The target is a Tdi1 C-terminal domain-containing T6SS immunity protein from Saccharopolyspora, possibly just one domain of it: MFEQFLDAYRLTATDGGQEVLDSVHPVLAPLFSQLGGSTFDDGLYRVHTPASAAVIDGFVVDAFPELDGRVACFGFDWLGQQWAIDTGSGSPGDPHVLLINPNTAEVSPFPIAFSRFHDEVFVDIKDLGERHLGEWAAEYPGQLPLAFDECVGNRIPIFAGGADSFENMSKQDVRVLWGTHSQILAQLR

The starting binder is a nanobody of 124 residues: QVKLEESGGGSVQTGGSLRLTCAASGRTLDIFMTGWFRQAPGKEREFVSGILPKGRTSGYADSVKGRFTISRDNAKNTVDLQMNSLKPEDTAIYYCAAIVRLMWSETPEGYDYWGQGTQVTVSS

Modelled complex:
């Protein structure tokens, strides 16, 4: 399920975050059991813990109420974008994946089953993500590695008129980014 | 920041073959998905096929499956559409398009950059 992904991505840190009694969607259990709290490539990609996913799921539903009851986040990138299963897509035992962007407010479905996603899609996109992160890190040296709860997000969200530029980005807590941007988006509705 | 140019269009008889080429320039490493679309007279622009940066095909429209093959040459920054067993129904303007963000799309609205198009005409 993760063999090709683990060959391509470098484990750089593990956050042994506290286990939560909340239910985990059965599809995500192998990922969280094996890789929960892992940081890859200095913060390029993080796998959620059950606890961190539960917090972010709340913000995602606040921002996108149409996803209520359908979404379960499992990981996030250096920009704070969330990778989530969509339980209303694909097959019941192997749903498709969403990319959810807190800066642009875009929800992008990927028609690839979760069981194949890490080995097929994440392997395909690693070089694109590394180059983008690398360009930011070259402009703002000394900022890597990102801690588990850190991301680089827009100061002013793109959906609210923020510029698409490195000057409009800052390293911040992923929960602060999502909490702030989800509140702004909810108020604009 | 990405420029796309199609070539290889023209006229061919039913059953013939053509190879279209989409040449990309500019910030080509930003491209997540390259797609071919076509627009027949009086019809909406429709998805034909797409390809990811490492050569994985996203799929084919049902009307072209088994006849068309998409491929990529990263050394030349080109994406080709090999069209075999052409039919009069394949007559259209063919467009190359690119997505430069992490988005999977088979609709024109999802694509950020477009070529000018190349005419393919299949006579009976």
């Amino acid at each position: 399920m993760f063999e090709q992904f683990l060959d391509a991505y470098r484990l750089t840190a593990t956050d042994g975050g506290q286990e939560v009694l909340d239910s985990v969607h059965p599809v995500l259990a192998p990922l969280f059991s094996q890789l929960g709290g892992s940081t890859f490539d200095d913060g390029l990609y993080r796998v959620h813990t059950p606890a961190s996913a539960a917090v972010i799921d709340g913000f995602v539903v606040d921002a996108f109420p149409e996803l209520d009851g359908r979404v379960a986040c499992f990981g996030f990138d250096w920009l704070g974008q969330q990778w989530a299963i969509d339980t209303g897509s694909g097959s019941p035992g192997d749903p498709h994946v969403l990319l959810i962007n807190p800066n642009t407010a875009e929800v992008s479905p990927f028609p690839i089953a979760f069981s194949r996603f890490h080995d097929e899609v994440f392997v395909d996109i690693k070089d694109l993500g590394e180059r983008h992160l690398g360009e930011w890190a070259a402009e703002y040296p000394g900022q890597l590695p990102l801690a588990f709860d850190e991301c680089v997000g827009n100061r002013i969200p793109i959906f609210a008129g923020g510029a698409d530029s490195f000057e409009n980005m800052s390293k911040q807590d992923v929960r602060v980014l999502w909490g702030t941007h989800s509140q702004i988006l909810a108020q604009l509705r | 920041q990405v420029k796309l140019e199609e070539s290889g269009g023209g006229s061919v008889q039913t059953g013939g073959s053509l190879r279209l080429t989409c040449a990309a320039s500019g910030r080509t490493l930003d491209i997540f998905m390259t797609g071919w679309f076509r627009q027949a007279p009086g019809k909406e622009r429709e998805f034909v096929s797409g390809i990811l940066p490492k050569g994985r095909t996203s799929g084919y429209a049902d009307s072209v499956k088994g006849r068309f093959t998409i491929s990529r040459d990263n050394a030349k920054n080109t994406v080709d559409l090999q069209m075999n067993s052409l039919k009069p129904e394949d007559t259209a303007i063919y467009y190359c398009a690119a997505i430069v963000r992490l988005m999977w799309s088979e609709t024109p609205e999802g694509y950020d950059y477009w070529g000018q198009g190349t005419q393919v005409t299949v006579s009976s």

The site spans helices, strands and a loop. It combines hydrophobic target residues, including Phe110, Ile112, Val121 and Ile125, with charged ones such as Glu120, Asp124, Asp127 and Arg131. Numbering runs sequentially along each chain rather than following an antibody scheme. Nothing here is measured: structures and outcomes alike are computed. Each variant mutates the baseline, the best binder so far, and is compared with it.

Q: Lys54 in the binder's CDR2 rests against target Asp124 and forms a salt bridge with Asp127. What is the expected affinity change for the Lys54→Tyr variant?

A: A large decrease, and no reliable binding pose emerges. A neutral ring is probably a poor substitute for a positive charge beside these aspartates.

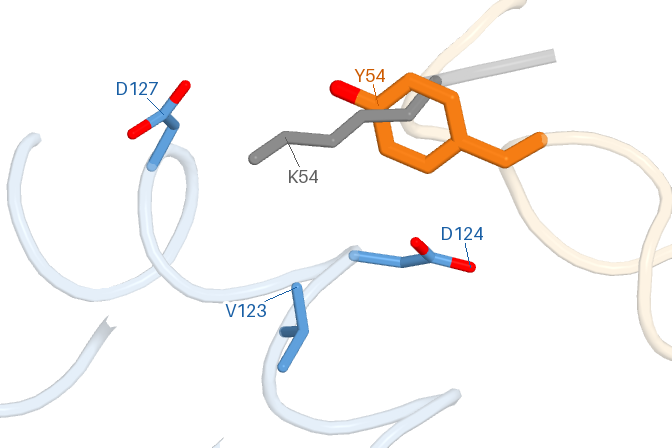
Lys54→Tyr, with the old side chain in gray, the new one in orange, and target Val123, Asp124 and Asp127 in blue. Each close-up shows one of several predicted models, with close polar atoms joined by dashes; the text follows the consensus of the predictions, so the two can differ.

Q: Arg101 in CDR3 only grazes target Glu106. Is the Arg101→Asn variant predicted to bind more strongly?

A: No, it appears to bind far more weakly. Asn101 finds no stable partner and the binder shifts, gaining CDR2 contacts but losing CDR1 contacts, including Asp30's salt bridge to target Arg131. The arginine may help orient the binder despite its light touch.

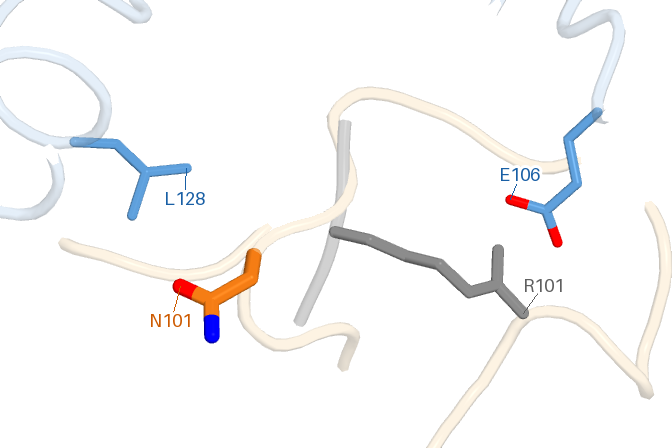
Arg101→Asn, with target Glu106 and Leu128.

Q: Arg56 in CDR2 lies against target Glu120 and pairs with its charge. In your view, does Arg56→Pro make the binder stick better?

A: No, it makes predicted binding worse. Pro56 has no lasting contact, and the pose moves, separating binder Leu29 from target Arg131. Proline likely lacks the reach of arginine and may also constrain the loop.

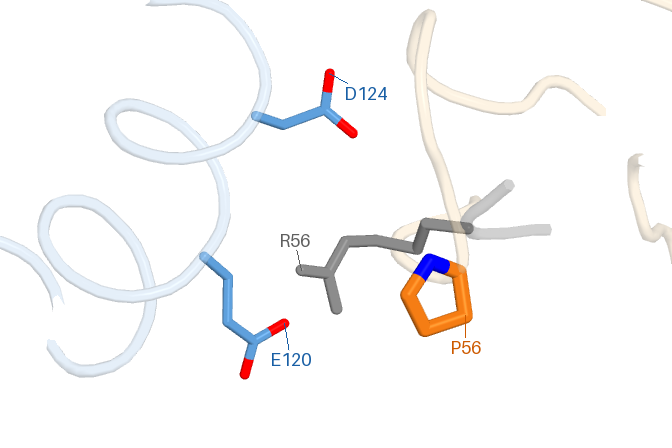
Arg56→Pro, with target Glu120 and Asp124.

Q: Arg27 in CDR1 forms a salt bridge with target Glu135 but sits near the like charge of target Arg131. What does Arg27→Trp do to affinity?

A: It lowers predicted affinity sharply, leaving the pose uncertain. Removing a repulsion evidently guarantees nothing, and the bulky ring may be hard to accommodate.

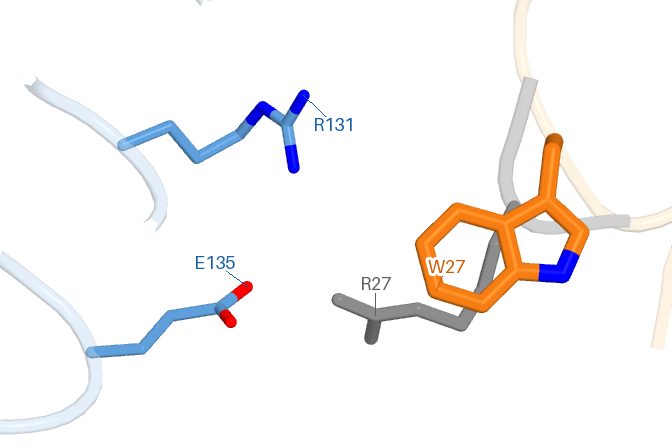
Arg27→Trp laid onto the baseline pose, with target Arg131 and Glu135.

Q: Met103 in CDR3 brushes target Glu106, Ser108 and Phe110. What affinity change is expected for Met103→Ile?

A: None to speak of, so the baseline stays. Ile103 still skims target Glu106 and Ser108, and binder Arg101 gains a salt bridge to that glutamate. So lightly engaged a position seems to accept either hydrophobic side chain.

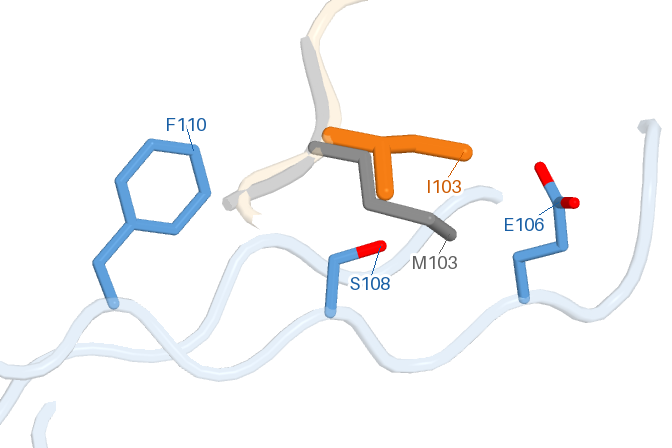
Met103→Ile, with target Glu106, Ser108 and Phe110.

Q: Binder Lys54 meets target Asp124 and Asp127, while Trp104 in CDR3 covers target Phe110, Pro111 and Ile112. Is a variant with Lys54→Phe and Trp104→Ile predicted to bind more strongly?

A: No, it appears much weaker and cannot be placed reliably. A charge and a broad ring disappear together, and either loss could be responsible.

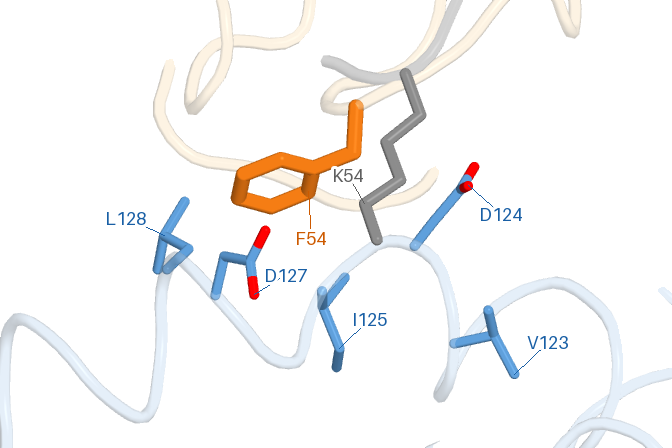
Lys54→Phe laid onto the baseline pose, with target Asp124, Asp127 and their neighbors.

Q: Binder Arg27 lies near target Arg131 and Glu135, and binder Trp104 on the target's Phe110 to Ile112 stretch. Would you expect Arg27→Glu with Trp104→Met to improve the grip?

A: No, computed binding is far worse. Glu27 makes no steady contact, although Met104 touches the same residues as the tryptophan. Methionine may cover them less fully, but this variant cannot separate the two mutations.

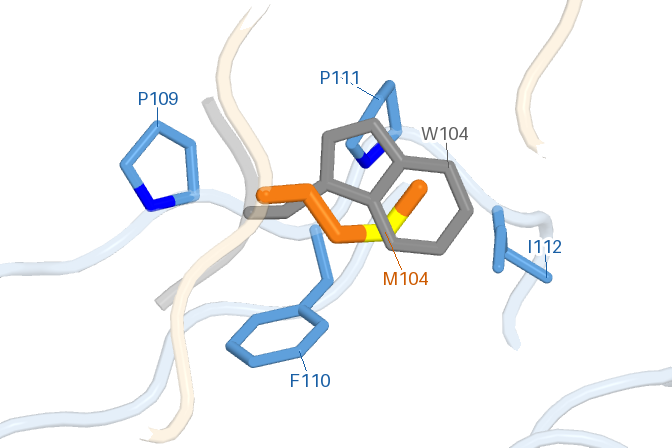
Trp104→Met, with target Pro109, Phe110, Pro111 and Ile112.

Q: Ile31 in CDR1 just reaches target Leu128. What does Ile31→Thr do to affinity?

A: Nothing meaningful; predicted affinity holds steady and the mutation is not kept. Thr31 grazes target Leu128 and Arg131 in a shifted pose. Binder Leu52 gains packing against target Phe110 and Val121 while binder Arg27 and Leu29 lose contacts, so the changes may cancel.

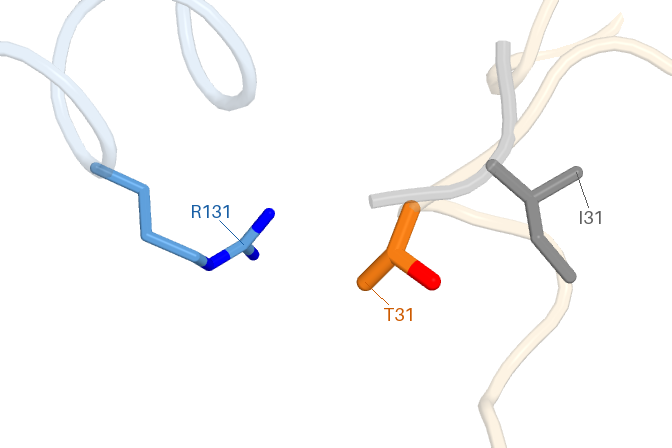
Ile31→Thr, with target Arg131.

Q: Binder Trp104 spans target Phe110, Pro111 and Ile112. What is the expected affinity change for Trp104→Met alone?

A: A large decrease, with no dependable pose. With the mutation isolated, hydrophobicity alone looks insufficient here: this patch probably needs tryptophan's wide, rigid face.

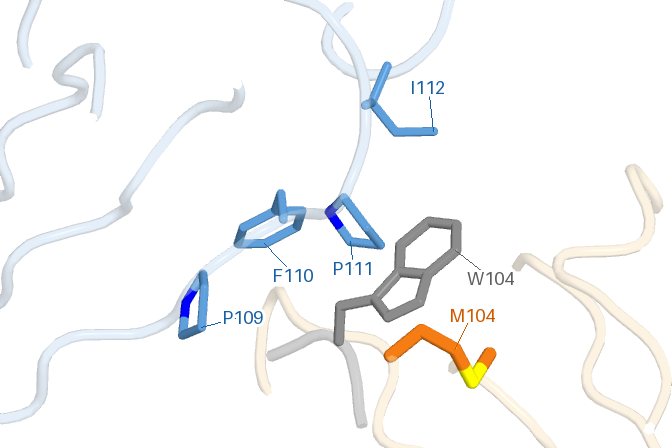
Trp104→Met laid onto the baseline pose, with target Pro109 through Ile112.

Q: In CDR1, Asp30 pairs with target Arg131, and Phe32 nestles against target Phe110 and Ile125. Is a variant with Asp30→Asn and Phe32→Pro predicted to bind more strongly?

A: No, it appears to bind far more weakly, and its placement is unresolved. The lost charge, the lost ring or a backbone constrained by proline could each contribute.

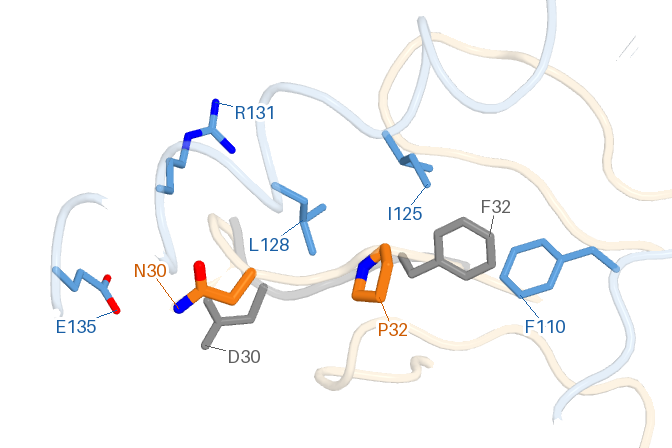
Asp30→Asn and Phe32→Pro, with target residues including Phe110, Ile125 and Arg131.

Q: Leu102 in CDR3 sits against target Leu99 and Ile125. Do you think Leu102→Tyr makes the binder stick better?

A: No, modelled binding is much worse. Tyr102 keeps those partners, adds target Trp83, Leu128 and Gly129, and hydrogen bonds to target Asp77, while binder Trp104 loses target Ile112. The added contacts do not explain the result; the larger ring may crowd the site and displace the loop.

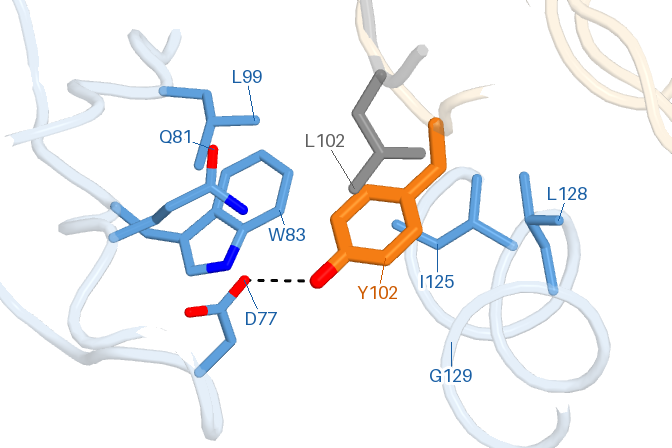
Leu102→Tyr, with target residues including Asp77, Trp83, Leu99 and Ile125.

Q: Binder Lys54 engages target Asp124 and Asp127, and binder Leu102 touches target Leu99 and Ile125. What do Lys54→Ser and Leu102→Asn together do to affinity?

A: They lower it greatly in the prediction, and no convincing pose remains. Serine cannot form the salt bridge, and asparagine brings a polar group to an oily surface, so both are plausible causes.

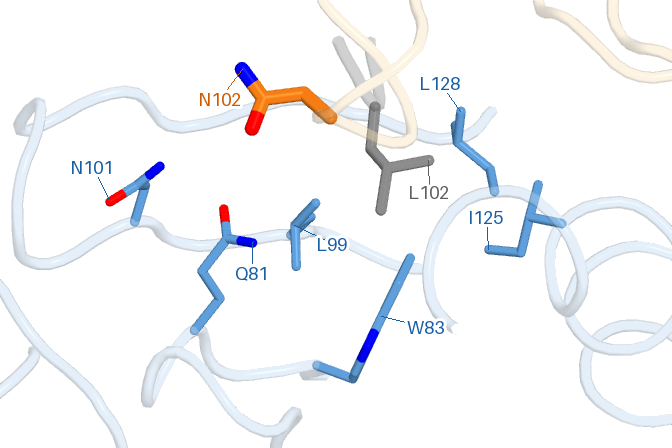
Leu102→Asn, with target residues including Trp83, Leu99 and Ile125.

Q: Binder Phe32 contacts target Phe110 and Ile125. What affinity change is expected for Phe32→Arg?

A: A large decrease, without a trustworthy pose. A flexible, charged side chain probably suits these hydrophobic partners much less than an aromatic ring does.

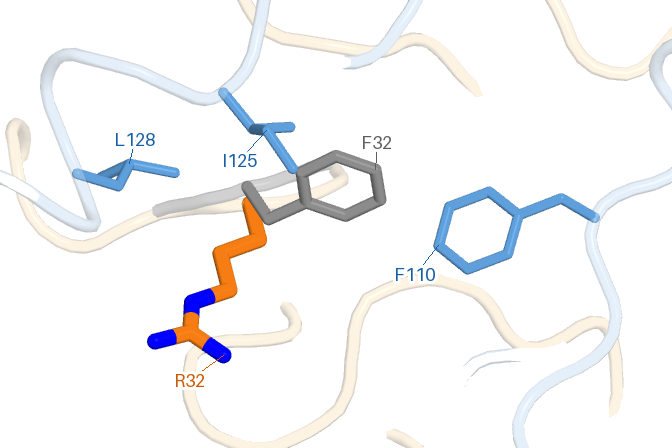
Phe32→Arg, with target Phe110, Ile125 and Leu128.

Q: Leu52 in CDR2 leans on target Asp124. Is the Leu52→Met variant predicted to bind more strongly?

A: Yes, it appears to, and it becomes the baseline. Met52 reaches target Phe110 and Val121, suggesting that a longer, unbranched chain fits this hydrophobic surface better. Binder Phe32 adds target Leu128, and binder Arg56 trades its salt bridge for packing on target Val123 and a backbone hydrogen bond to Asp124. Binder Arg27 also loses its salt bridge, so neither bridge seems essential.

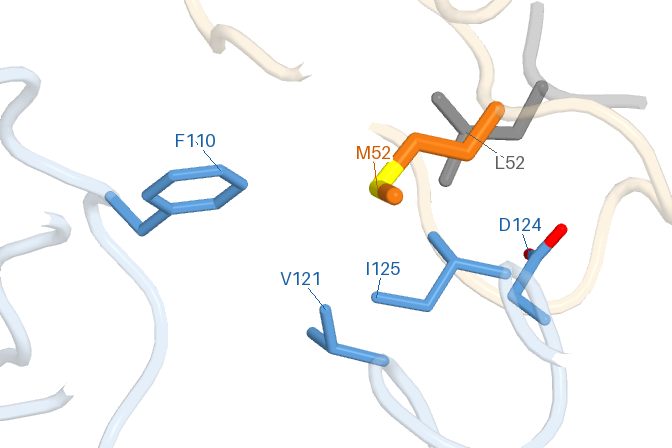
Leu52→Met, with target Phe110, Val121, Asp124 and Ile125.

Q: Binder Phe32 now touches target Phe110, Ile125 and Leu128. Binder Trp104 covers target Phe110 through Ile112, with a backbone hydrogen bond to Ser108. Would you expect Phe32→Thr with Trp104→Val to stick better?

A: No, predicted binding is far worse, and the pose is in doubt. Short, branched side chains probably cannot fill the space left by the rings, although their separate effects are unknown.

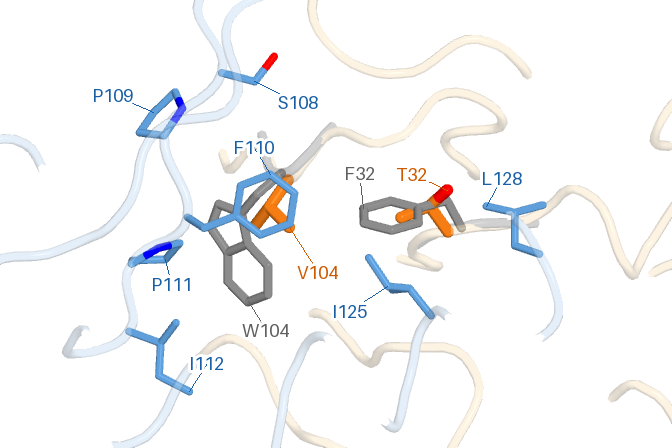
Trp104→Val and Phe32→Thr, with target Ser108 through Ile112, Ile125 and Leu128.

Q: Gly55 in CDR2 makes only glancing contact with target Asp124. What does Gly55→Phe do to affinity?

A: It lowers computed affinity steeply. Phe55 presses against target Val121 and Asp124, but binder Met52 loses its hold on that valine, and binder Leu29 and Lys54 lose backbone hydrogen bonds to the target. The ring seems to gain its place at the expense of existing contacts.

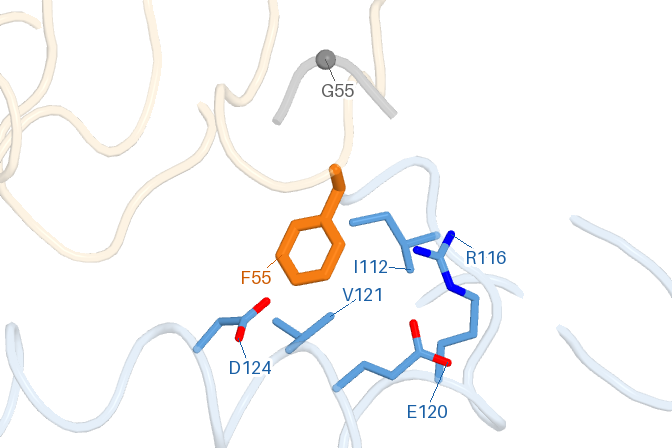
Gly55→Phe, with the old binder laid onto the new pose near target Glu120, Val121 and Asp124.

Q: Binder Phe32 still lies among target Phe110, Ile125 and Leu128. Is the Phe32→Tyr variant predicted to bind more strongly?

A: Yes, it appears stronger, and Tyr32 joins Met52 in the baseline. The ring keeps target Ile125 and Leu128, though not Phe110, while binder Met52, Pro53 and Gly55 gain contacts with target Asp124. The hydroxyl shows no hydrogen bond to the target here, so the benefit may come from keeping an aromatic ring while CDR2 settles closer.

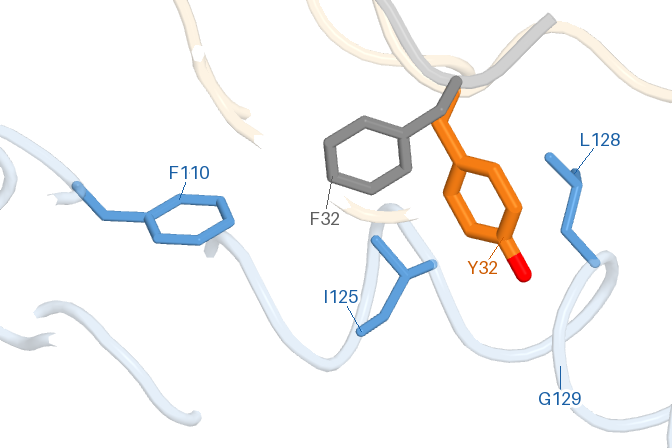
Phe32→Tyr, with target Phe110, Ile125, Leu128 and Gly129.

Q: Binder Leu29 meets target Arg131 through packing and a backbone hydrogen bond. Thr57 in CDR2 touches target Ile112 and Val121 and hydrogen bonds to Asp124. What is the expected affinity change for Leu29→Asp with Thr57→Phe?

A: An increase, and both mutations are kept. Asp29 retains the contacts with target Arg131 and adds a salt bridge. Phe57 gives up the hydrogen bonds but covers target Pro111 as well as Ile112 and Val121. Binder Tyr32 also gains packing and a hydrogen bond with target His132. Charge pairing and broader hydrophobic cover may both help, but neither mutation is tested alone.

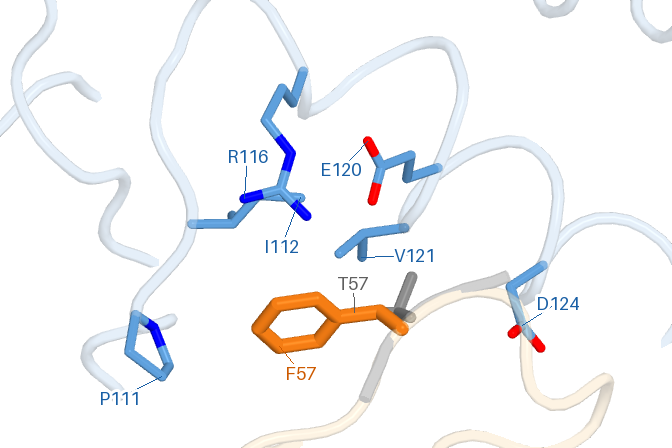
Thr57→Phe, with target residues including Pro111, Ile112, Val121 and Asp124.

The best design overall carries Leu29→Asp, Phe32→Tyr, Leu52→Met and Thr57→Phe. It is predicted to bind far better than the starting nanobody, with a confidently modelled interface.

Its sequence is: QVKLEESGGGSVQTGGSLRLTCAASGRTDDIYMTGWFRQAPGKEREFVSGIMPKGRFSGYADSVKGRFTISRDNAKNTVDLQMNSLKPEDTAIYYCAAIVRLMWSETPEGYDYWGQGTQVTVSS

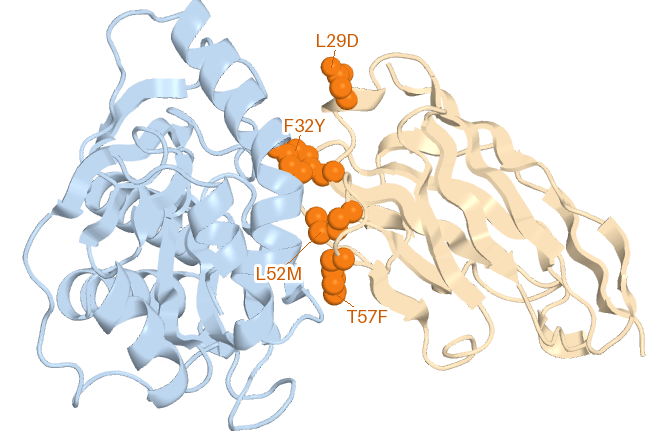
The whole final complex, with the target in pale blue, the binder in pale orange and the side chains that differ from the start as orange spheres.

The predictions favor a closely fitted hydrophobic center built from all three CDRs. That means tryptophan at binder position 104 over target Phe110 and Pro111, leucine at 102 against target Trp83, Leu99 and Ile125, and flexible methionine at 52 beside target Phe110. Binder position 32 does best with an aromatic ring, preferably tyrosine, against target Ile125, Leu128 and His132.

Around that center they favor complementary charges: binder Lys54 with target Asp127, binder Arg101 with target Glu106, and binder Asp29 and Asp30 with target Arg131. Binder Phe57 extends the hydrophobic cover, though the evidence for it and for both aspartates comes only from paired mutations. Binder Gly55 and Arg56, which make backbone hydrogen bonds to target Asp124, are worth keeping, while binder positions 31 and 103 each tolerate the one substitution tried.

The predictions disfavor shrinking the binder's Trp104, putting a charge at 32, or adding bulky rings at 27, 55 or 102. They also disfavor the neutral replacements tried at 54 and 101, and proline at 56. A larger side chain can touch more of the target and still lower predicted affinity, so each new contact needs to be weighed against what it displaces.